# Fitting a nanobody to a cyclophilin-like domain

The site on this cyclophilin-like domain-containing protein from Alteromonadales posed a mixed chemical problem. Its strands and loops displayed aromatic rings and a methionine alongside acidic side chains and exposed backbone groups. A binder had to cover the greasy parts without leaving the polar ones buried and unpaired.

Target sequence: MLVIQVGEHTLTADFADNSSAAALQQKLQQGPVTIDMRDYGGMEKVGDLGFTLPRNDEQMDTEAGDIILYLGKAFVIYYDHNSWSLTRLARVNNVSAAEMKRILTGQQLSVTLSLAE

Starting nanobody (VHH, 116 residues): QVQLVESGGGLVQPRGSLRLSCAASGFTVSRTRMSWYRQAPGKEREMVSTISHSGGYTNYSDSVKGRFTISRDNAKNTVYLHMNSLKPEDTAVYYCNAGPGPFGPWGQGTQVTVSS

The predicted pose of the binder on its target:
């Protein structure tokens, strides 16, 4: 299970069943990763992972709680809708769409990725 | 192949108006969040406006709110930026963008120059 720490908030997410998600999980077994994220368009947070993962792009419609890999290097947390060719990494399982928006709305956030015990 | 081609830029007097166009190919703008960004010399590229995939939600930076309007023509697969009450501070290269954040795809840009 993916853990995303955003300030005092803890999001948990179920990993997708694909090689991109598996590669992220293996990377996090080596330790937590911290990403500086910025808000784009009022519907997503985006940051650079600092490393490259395999791509498994498919056309999809996002919603709040979707955790996405873009271009093999960008980590994206959605809190609203878009339609694009994207790689699913995980799905948030402990926070509603409305709460996602409240937690993630803002210009910059630092988030820490880790694995649950 | 995804392509974005901006047009409609030019030299304009203060308080003037322009309409920028972004012609898209390789994807359907009606299903995609589309954005306009701009970059002035020596500055970082900044978001100007965004329109949701459905067209029911639009967003504007504070510096352009009330003066600029984003719109979409799905039949032409084209997004527009209607710019009114232009100021010298609006001088920049304007870029059309699709997909997550600032990573692209991007067009080549169109220059807007507002005389001072």
């Amino acid at each position: 299970m993916l853990v995303i720490q955003v300030g005092e908030h803890t999001l948990t997410a179920d990993f997708a069943d694909n090689s991109s998600a598996a590669a992220l999980q293996q990377k996090l077994q080596q330790g937590p990763v911290t990403i500086d994220m910025r808000d784009y368009g009022g519907m997503e947070k985006v940051g650079d992972l600092g490393f490259t993962l395999p791509r498994n792009d498919e056309q999809m419609d996002t919603e709040a709680g979707d955790i996405i890999l873009y271009l093999g290097k960008a980590f994206v947390i959605y809190y609203d809708h878009n339609s694009w060719s994207l790689t699913r990494l995980a799905r948030v399982n402990n926070v509603s769409a409305a709460e996602m928006k409240r937690i993630l709305t803002g210009q910059q956030l630092s988030v820490t990725l880790s694995l649950a015990e | 192949q995804v392509q974005l081609v901006e047009s409609g830029g030019g030299l304009v007097q203060p308080r003037g108006s322009l309409r920028l166009s972004c012609a898209a190919s390789g994807f359907t703008v009606s299903r995609t969040r589309m954005s306009w960004y701009r970059q002035a010399p020596g500055k970082e590229r900044e978001m100007v406006s965004t329109i949701s995939h459905s067209g029911g939600y639009t967003n504007y930076s504070d510096s352009v709110k009330g003066r600029f309007t984003i719109s979409r023509d799905n039949a032409k697969n084209t997004v527009y930026l209607h710019m009114n009450s232009l100021k010298p501070e609006d001088t920049a290269v304007y870029y059309c963008n699709a997909g997550p954040g600032p990573f692209g795809p991007w067009g080549q840009g169109t220059q807007v120059t507002v005389s001072s």

Nothing was measured at the bench: every structure and every outcome was a computed prediction. Residues were numbered sequentially along each chain, not by an antibody scheme. In each round, a script made several edits to the best binder so far, called the reference.

## Round 1: R31K+T32V+H53Q

In this binder, R31K+T32V+H53Q was predicted to reduce binding. In the reference's CDR1, Arg31 formed a salt bridge with target Asp61, while Thr32 hydrogen-bonded to the backbone of target Ser83 and lay against target Trp84. His53 in CDR2 rested on target His81.

The variant could not be placed reliably, so its contacts were unknown. Valine resembles threonine in shape but has no hydroxyl, which made a lost hydrogen bond one plausible cause.

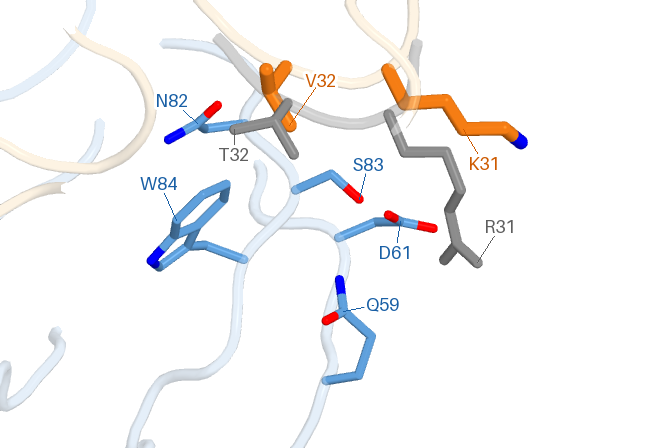
T32V and R31K near target Asp61, Ser83 and Trp84, with old side chains in gray, new ones in orange and target residues in blue. Throughout, dashed lines are the polar contacts of just the one model drawn; some don't hold up in repeat predictions, and the text doesn't count them.

## Round 2: Y57M+P100K+G101V

The computed outcome of Y57M+P100K+G101V was a strongly destabilized complex. The reference's Pro100, in CDR3, nestled among target Tyr70, Trp84 and Leu86, and the backbone of binder Gly101 hydrogen-bonded to target Glu44. Tyr57 in CDR2 only grazed target Gly41.

No dependable arrangement emerged for the variant. A charged lysine probably suited the hydrophobic cluster poorly, and valine may have restricted a turn that glycine allowed.

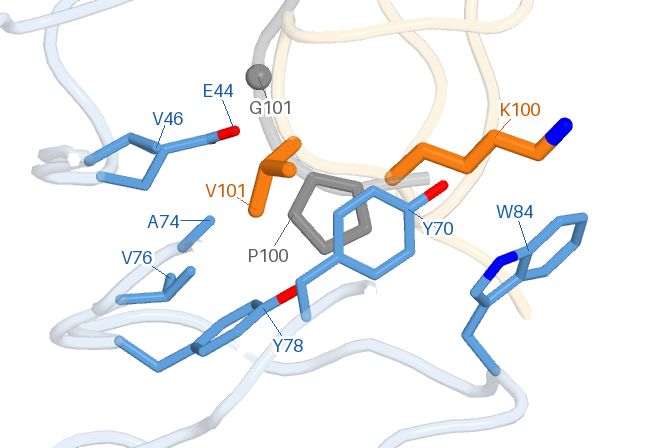
P100K and G101V beside target Glu44, Tyr70 and Trp84.

## Round 3: R31K+T32I+P100G

With R31K+T32I+P100G, the binder's modelled hold on the target became much looser. Its position was too uncertain for contacts to be read. Isoleucine removed the binder hydroxyl that had bonded to target Ser83, and glycine removed the ring that had sat against target Tyr70, Trp84 and Leu86. Glycine could also have made CDR3 floppier and costlier to order, although no edit could be blamed separately.

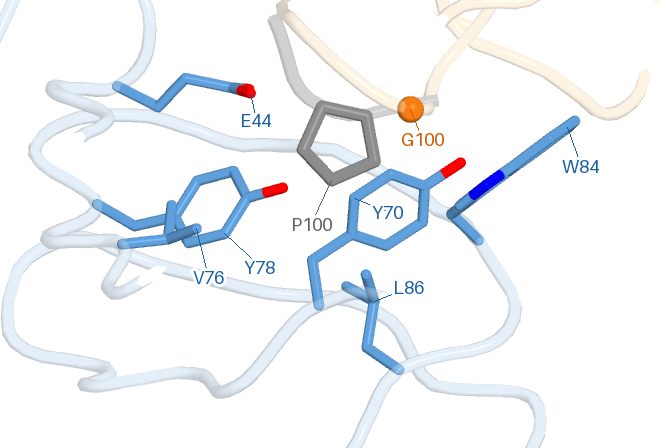
P100G among target Tyr70, Trp84 and Leu86.

## Round 4: R31S+P100A+G101R

The R31S+P100A+G101R variant's predicted affinity sank far below that of the reference. Again, the complex had no trustworthy geometry. Binder Ser31 was probably too short to reach target Asp61 and had no charge to pair with it. In CDR3, alanine offered less packing surface than proline, and arginine put bulk where the binder's backbone had approached target Glu44.

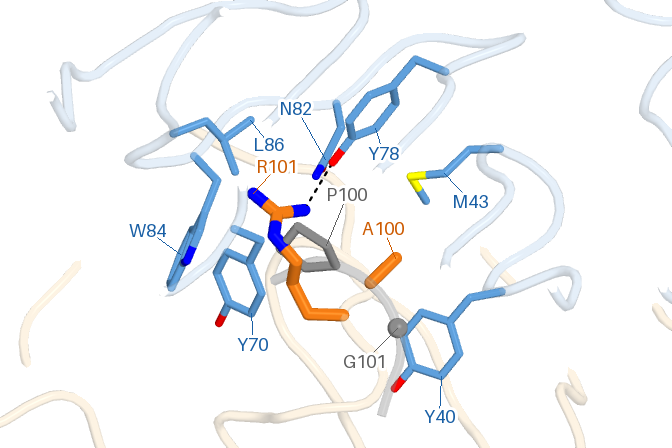
G101R and P100A with target Tyr40, Met43, Tyr70 and Trp84.

## Round 5: R33M+T50I+F103L

The R33M+T50I+F103L variant's affinity was estimated to be close to that of the reference, and the starting design was retained. Binder Met33 gave up arginine's salt bridge with target Glu44. It kept the contact with target Met43 and the backbone hydrogen bond to target Asn82, and also reached target Tyr40 and Gly41. Binder Ile50 met target Gly41 as threonine had. The binder's Phe103 had spanned target Val46, Tyr70, Lys73 and Ala74, whereas leucine held only Tyr70.

Elsewhere, binder Ser35 hydrogen-bonded to target Tyr40, binder Tyr37 leaned on that ring, and binder His53 bonded to the backbone of target His81. Gains and losses apparently cancelled.

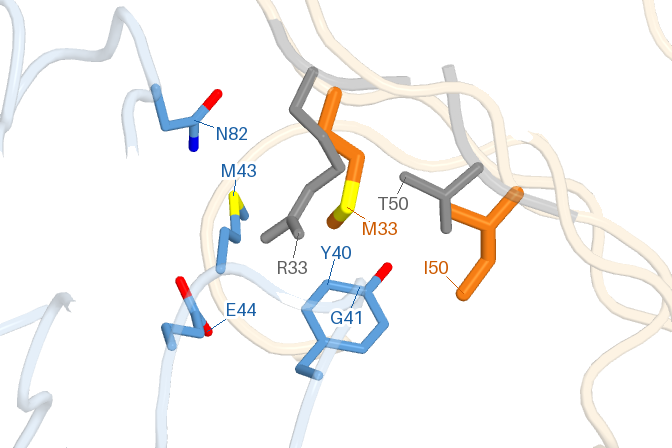
R33M and T50I near target Tyr40, Gly41, Met43 and Glu44.

## Round 6: H53G+Y57F+F103Y

In this binder, H53G+Y57F+F103Y was predicted to boost binding, and all three edits entered the reference. Where binder Tyr57 had skimmed target Gly41, phenylalanine settled against target Gly42 and Met43. Binder Gly53 largely let go of target His81, but binder Thr50 and Ser52 now met target Met43, and binder Asn59 met target Gly41. In CDR3, Tyr103 kept phenylalanine's partners and added target Leu71.

The pattern suggested that CDR2 had seated more closely over the target's glycine pair, where no side chains stand in the way. The edits' separate shares remained unknown.

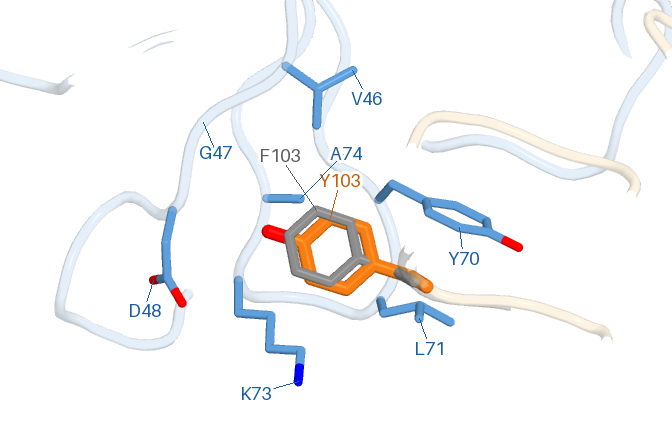
F103Y with target Val46, Tyr70, Leu71, Lys73 and Ala74.

## Round 7: S52Q+N59T+G99K

The modelled outcome of S52Q+N59T+G99K was a far less stable complex. Binder Gln52 traded serine's contact with target Met43 for a hydrogen bond to the backbone of target Gly42, and binder Thr59 scarcely reached target Gly41. Lys99 in CDR3 only brushed target Tyr70 and Trp84.

Unedited binder residues also suffered: Thr50 left target Met43, Pro100 left target Leu86, and Gly104 lost its backbone hydrogen bond to target Tyr70. A side chain at position 99 may have displaced CDR3.

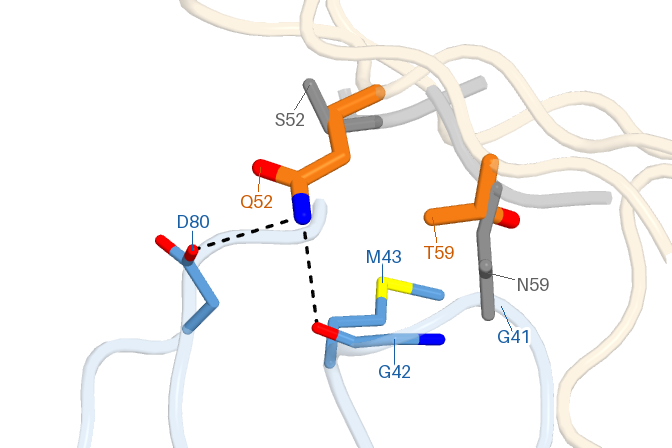
S52Q and N59T beside target Gly41, Gly42, Met43 and Asp80.

## Round 8: R31K+G99H+Y103W

With R31K+G99H+Y103W, the binder's predicted hold was much looser. Binder Lys31 preserved the main-chain hydrogen bond that arginine made with target Ser83 in this reference. Binder His99 pressed against target Tyr70, Trp84 and Leu86, where glycine had made only glancing contact. However, binder Trp103 retained just target Tyr70 and Ala74, and binder Gly101 lost its bond to target Glu44.

The larger rings probably disturbed the fit of CDR3 by more than their new packing repaid.

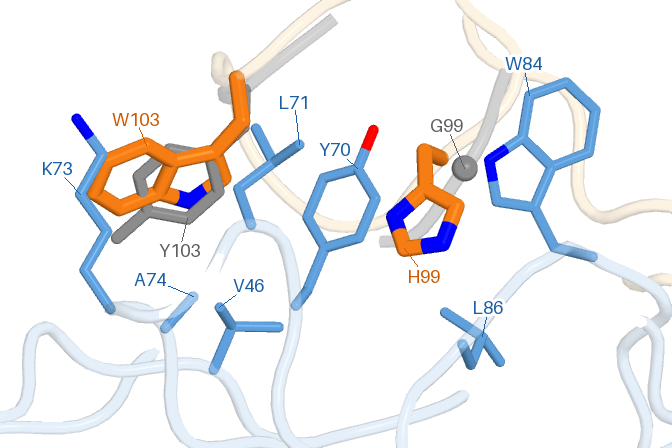
Y103W and G99H near target Tyr70, Ala74, Trp84 and Leu86.

## Round 9: S52R+P102T

The S52R+P102T variant's computed affinity rose far above that of the reference, and both edits were carried forward. Binder Ser52 had rested on target Met43. Arginine instead lay against target Asp80, formed a salt bridge with it, and hydrogen-bonded to the backbone of target Gly42. Binder Thr102 sat on target Tyr40 as proline had.

The gain came although Arg52 approached the like-charged target Lys101, binder Arg33 lost its salt bridge with target Glu44, and binder Thr50 left target Gly41 and Met43. Arginine's ability to engage an acid and a backbone carbonyl together seemed the likeliest explanation, but P102T could also have contributed.

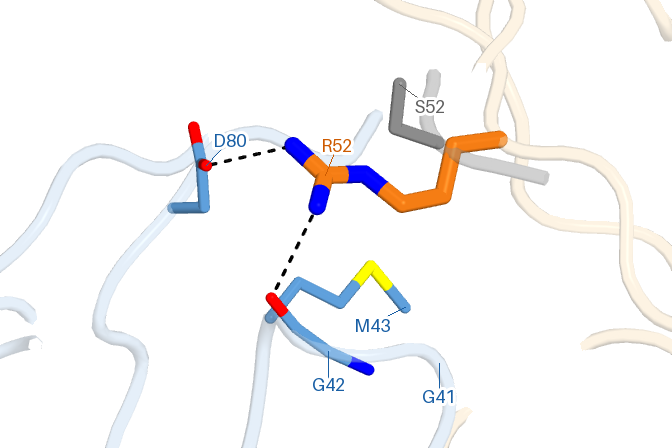
S52R with target Gly42, Met43 and Asp80.

## Round 10: A98L+G101A+Y103F

The A98L+G101A+Y103F variant's affinity was estimated to be much lower than that of the reference. Binder Ala98 had fitted against target Trp84, Gly101 had bonded to target Glu44, and Tyr103 had covered the patch around target Tyr70. The variant gave no reliable picture of what replaced these contacts.

Phenylalanine had occupied that patch in the starting design, so crowding by leucine or strain from losing the glycine seemed more likely causes.

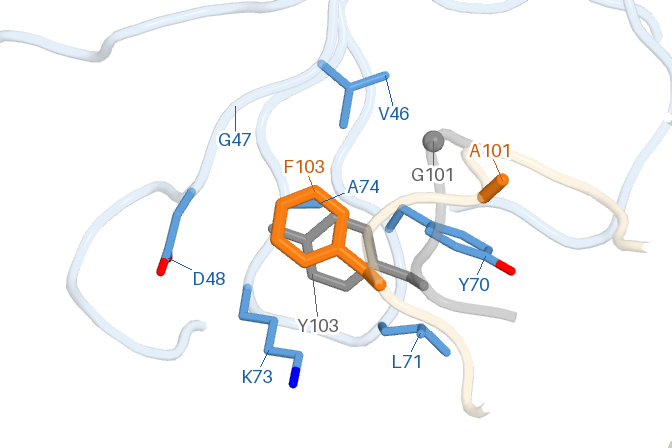
Y103F and G101A near target Val46, Tyr70, Lys73 and Ala74.

## Round 11: F27M+A98I+P100M

In this binder, F27M+A98I+P100M was predicted to reduce binding sharply. Binder Met27 and Ile98 both stayed on target Trp84. Binder Met100 kept target Tyr70 but abandoned target Trp84 and Leu86, extending to target Glu44, Val46, Val76 and Tyr78. Binder Arg33 regained its salt bridge with target Glu44, while Gly101 lost its backbone bond to that acid and Tyr103 slipped off target Lys73.

Methionine's wider reach may have come at the expense of the loop shape that proline supported.

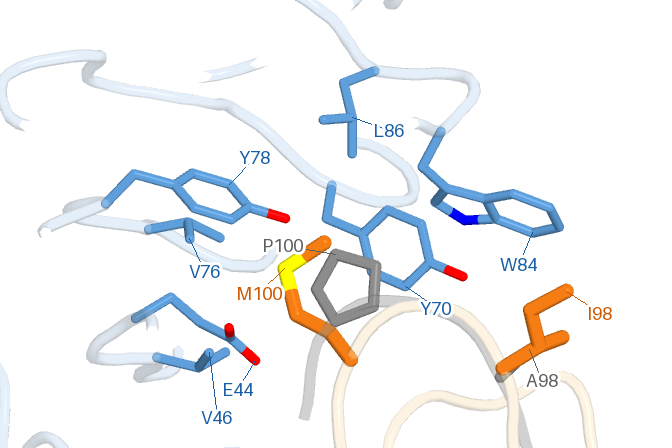
P100M and A98I among target Glu44, Tyr70, Val76, Tyr78 and Trp84.

## Round 12: R52S+Y103F

The computed outcome of R52S+Y103F was a greatly destabilized complex. Binder Ser52 made only slight contact with target Met43, and arginine's links to target Asp80 and Gly42 were gone. Binder Phe103 kept all of tyrosine's partners, which in this reference no longer included target Leu71, and binder Pro100 picked up target Val76.

Because the visible losses were at position 52, this round supported the reading of round 9, although it did not exclude a role for the tyrosine hydroxyl.

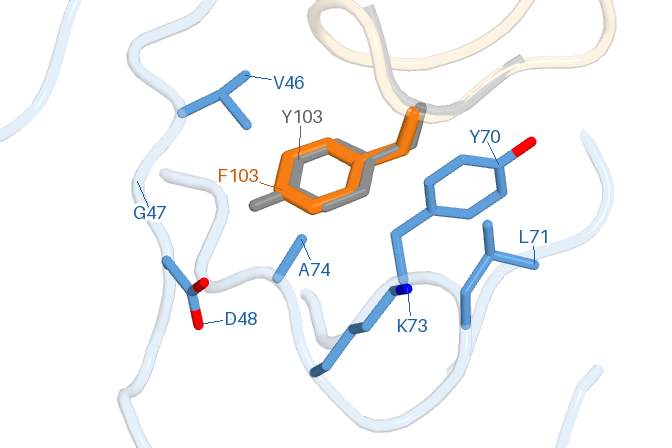
Y103F beside target Val46, Tyr70, Lys73 and Ala74.

## Round 13: P100M+Y103F+P105G

With P100M+Y103F+P105G, the binder's expected hold was far looser. In the reference, Pro100 and Pro105 both lay against target Trp84, with Tyr103 between them in the loop. The variant's placement was uncertain. Replacing both prolines plausibly cost CDR3 its stiffness as well as the favorable stacking of proline rings on an aromatic side chain.

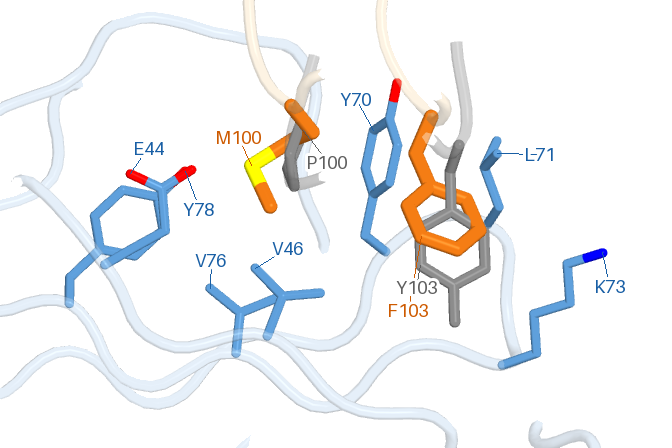
P100M and Y103F with target Glu44, Val46, Tyr70 and Lys73.

## Round 14: R52K+G99R+Y103K

The R52K+G99R+Y103K variant's predicted affinity fell far below that of the reference. Without a credible bound structure, the reasons could only be inferred. Binder Lys52 kept a positive charge but lacked the broad guanidinium group suited to bridging target Asp80 and Gly42. Binder Arg99 added bulk at a glycine position, and binder Lys103 replaced an aromatic ring with a charge that target Lys73 might repel.

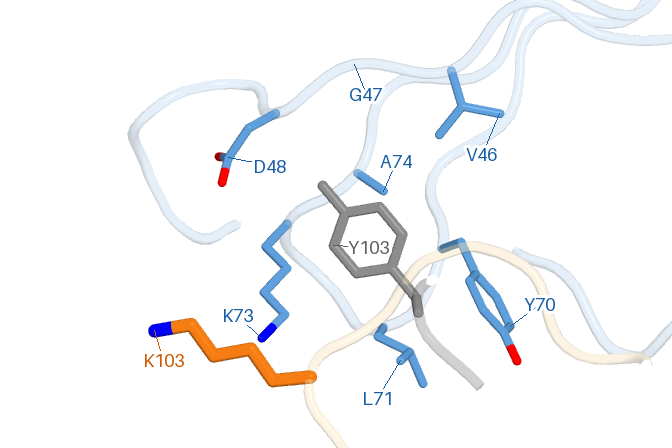
Y103K, with the variant laid onto the earlier design's pose, near target Val46, Asp48, Tyr70 and Lys73.

## Round 15: T32S+M34V+S54G

The T32S+M34V+S54G variant's affinity was estimated to be higher than that of the reference, and all three edits were kept. Binder Ser32 preserved threonine's hydrogen bond to the backbone of target Ser83 and its contact with target Trp84. Binder position 34 had no consistent target contact before or after, and Gly54 gave up a faint touch on target His81.

The contacts did not explain the gain. A subtle change in loop conformation was one possibility.

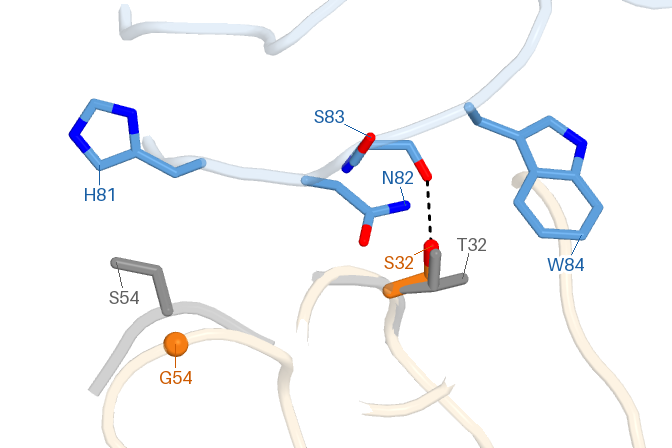
T32S and S54G near target His81, Asn82, Ser83 and Trp84.

## Round 16: F27I+P100L

In this binder, F27I+P100L was predicted to reduce binding severely. The reference's Phe27 and Pro100 both bordered target Trp84, and the proline also met target Tyr70 and Leu86. The variant could not be positioned with confidence. Both replacements were hydrophobic, which suggested that shape or rigidity mattered here beyond greasiness alone.

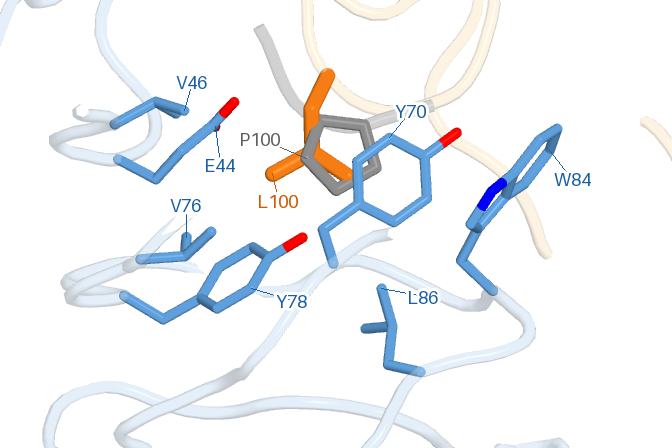
P100L among target Tyr70, Val76, Trp84 and Leu86.

## The resulting design and the target's preferences

The best design was the round 15 variant, which combined H53G+Y57F+F103Y, S52R+P102T and T32S+M34V+S54G. It was predicted to bind far better than the start, and its interface was modelled with confidence.

Final sequence: QVQLVESGGGLVQPRGSLRLSCAASGFTVSRSRVSWYRQAPGKEREMVSTIRGGGGFTNYSDSVKGRFTISRDNAKNTVYLHMNSLKPEDTAVYYCNAGPGTYGPWGQGTQVTVSS

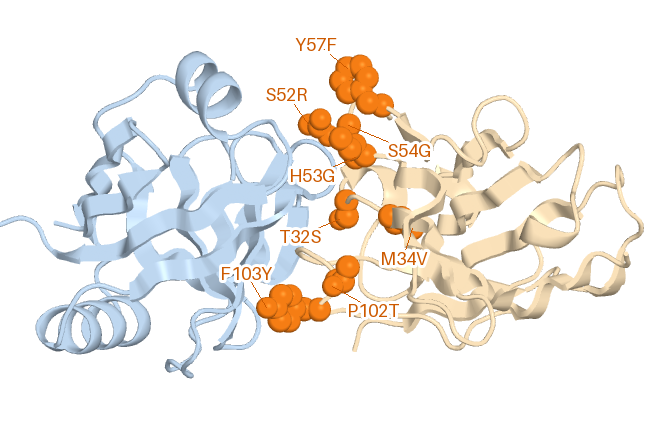
The whole final complex, with the target in pale blue, the binder in pale orange and side chains that differ from the start as orange spheres.

The predictions favored a binder that surrounded target Trp84, here with Val2, Phe27, Ser32, Ala98, Pro100 and Pro105. They favored a compact CDR3, with Pro100 in the hydrophobic cluster and the backbones of Gly101 and Gly104 bonded to target Glu44 and Tyr70. Binder Thr102 covered target Tyr40. At binder position 103, tyrosine or phenylalanine best spanned target Val46, Tyr70, Lys73 and Ala74, although leucine was tolerated alongside gains elsewhere.

Around this core, the preferred binder residues were polar: Arg52 for target Asp80 and the Gly42 backbone, Arg31 for target Asp61, and a small hydroxyl side chain at 32 for the target Ser83 backbone. Binder position 33 accepted arginine or methionine, either long enough to lie on target Met43.

The predictions disfavored every variant that replaced binder Pro100, added a side chain at Gly99 or Gly101, or enlarged Ala98. Those edits always came with others, so the evidence was a recurring pattern and not a set of isolated effects. It favored keeping that stretch of CDR3 small and its proline intact, and seeking gains at the rim, especially through CDR2.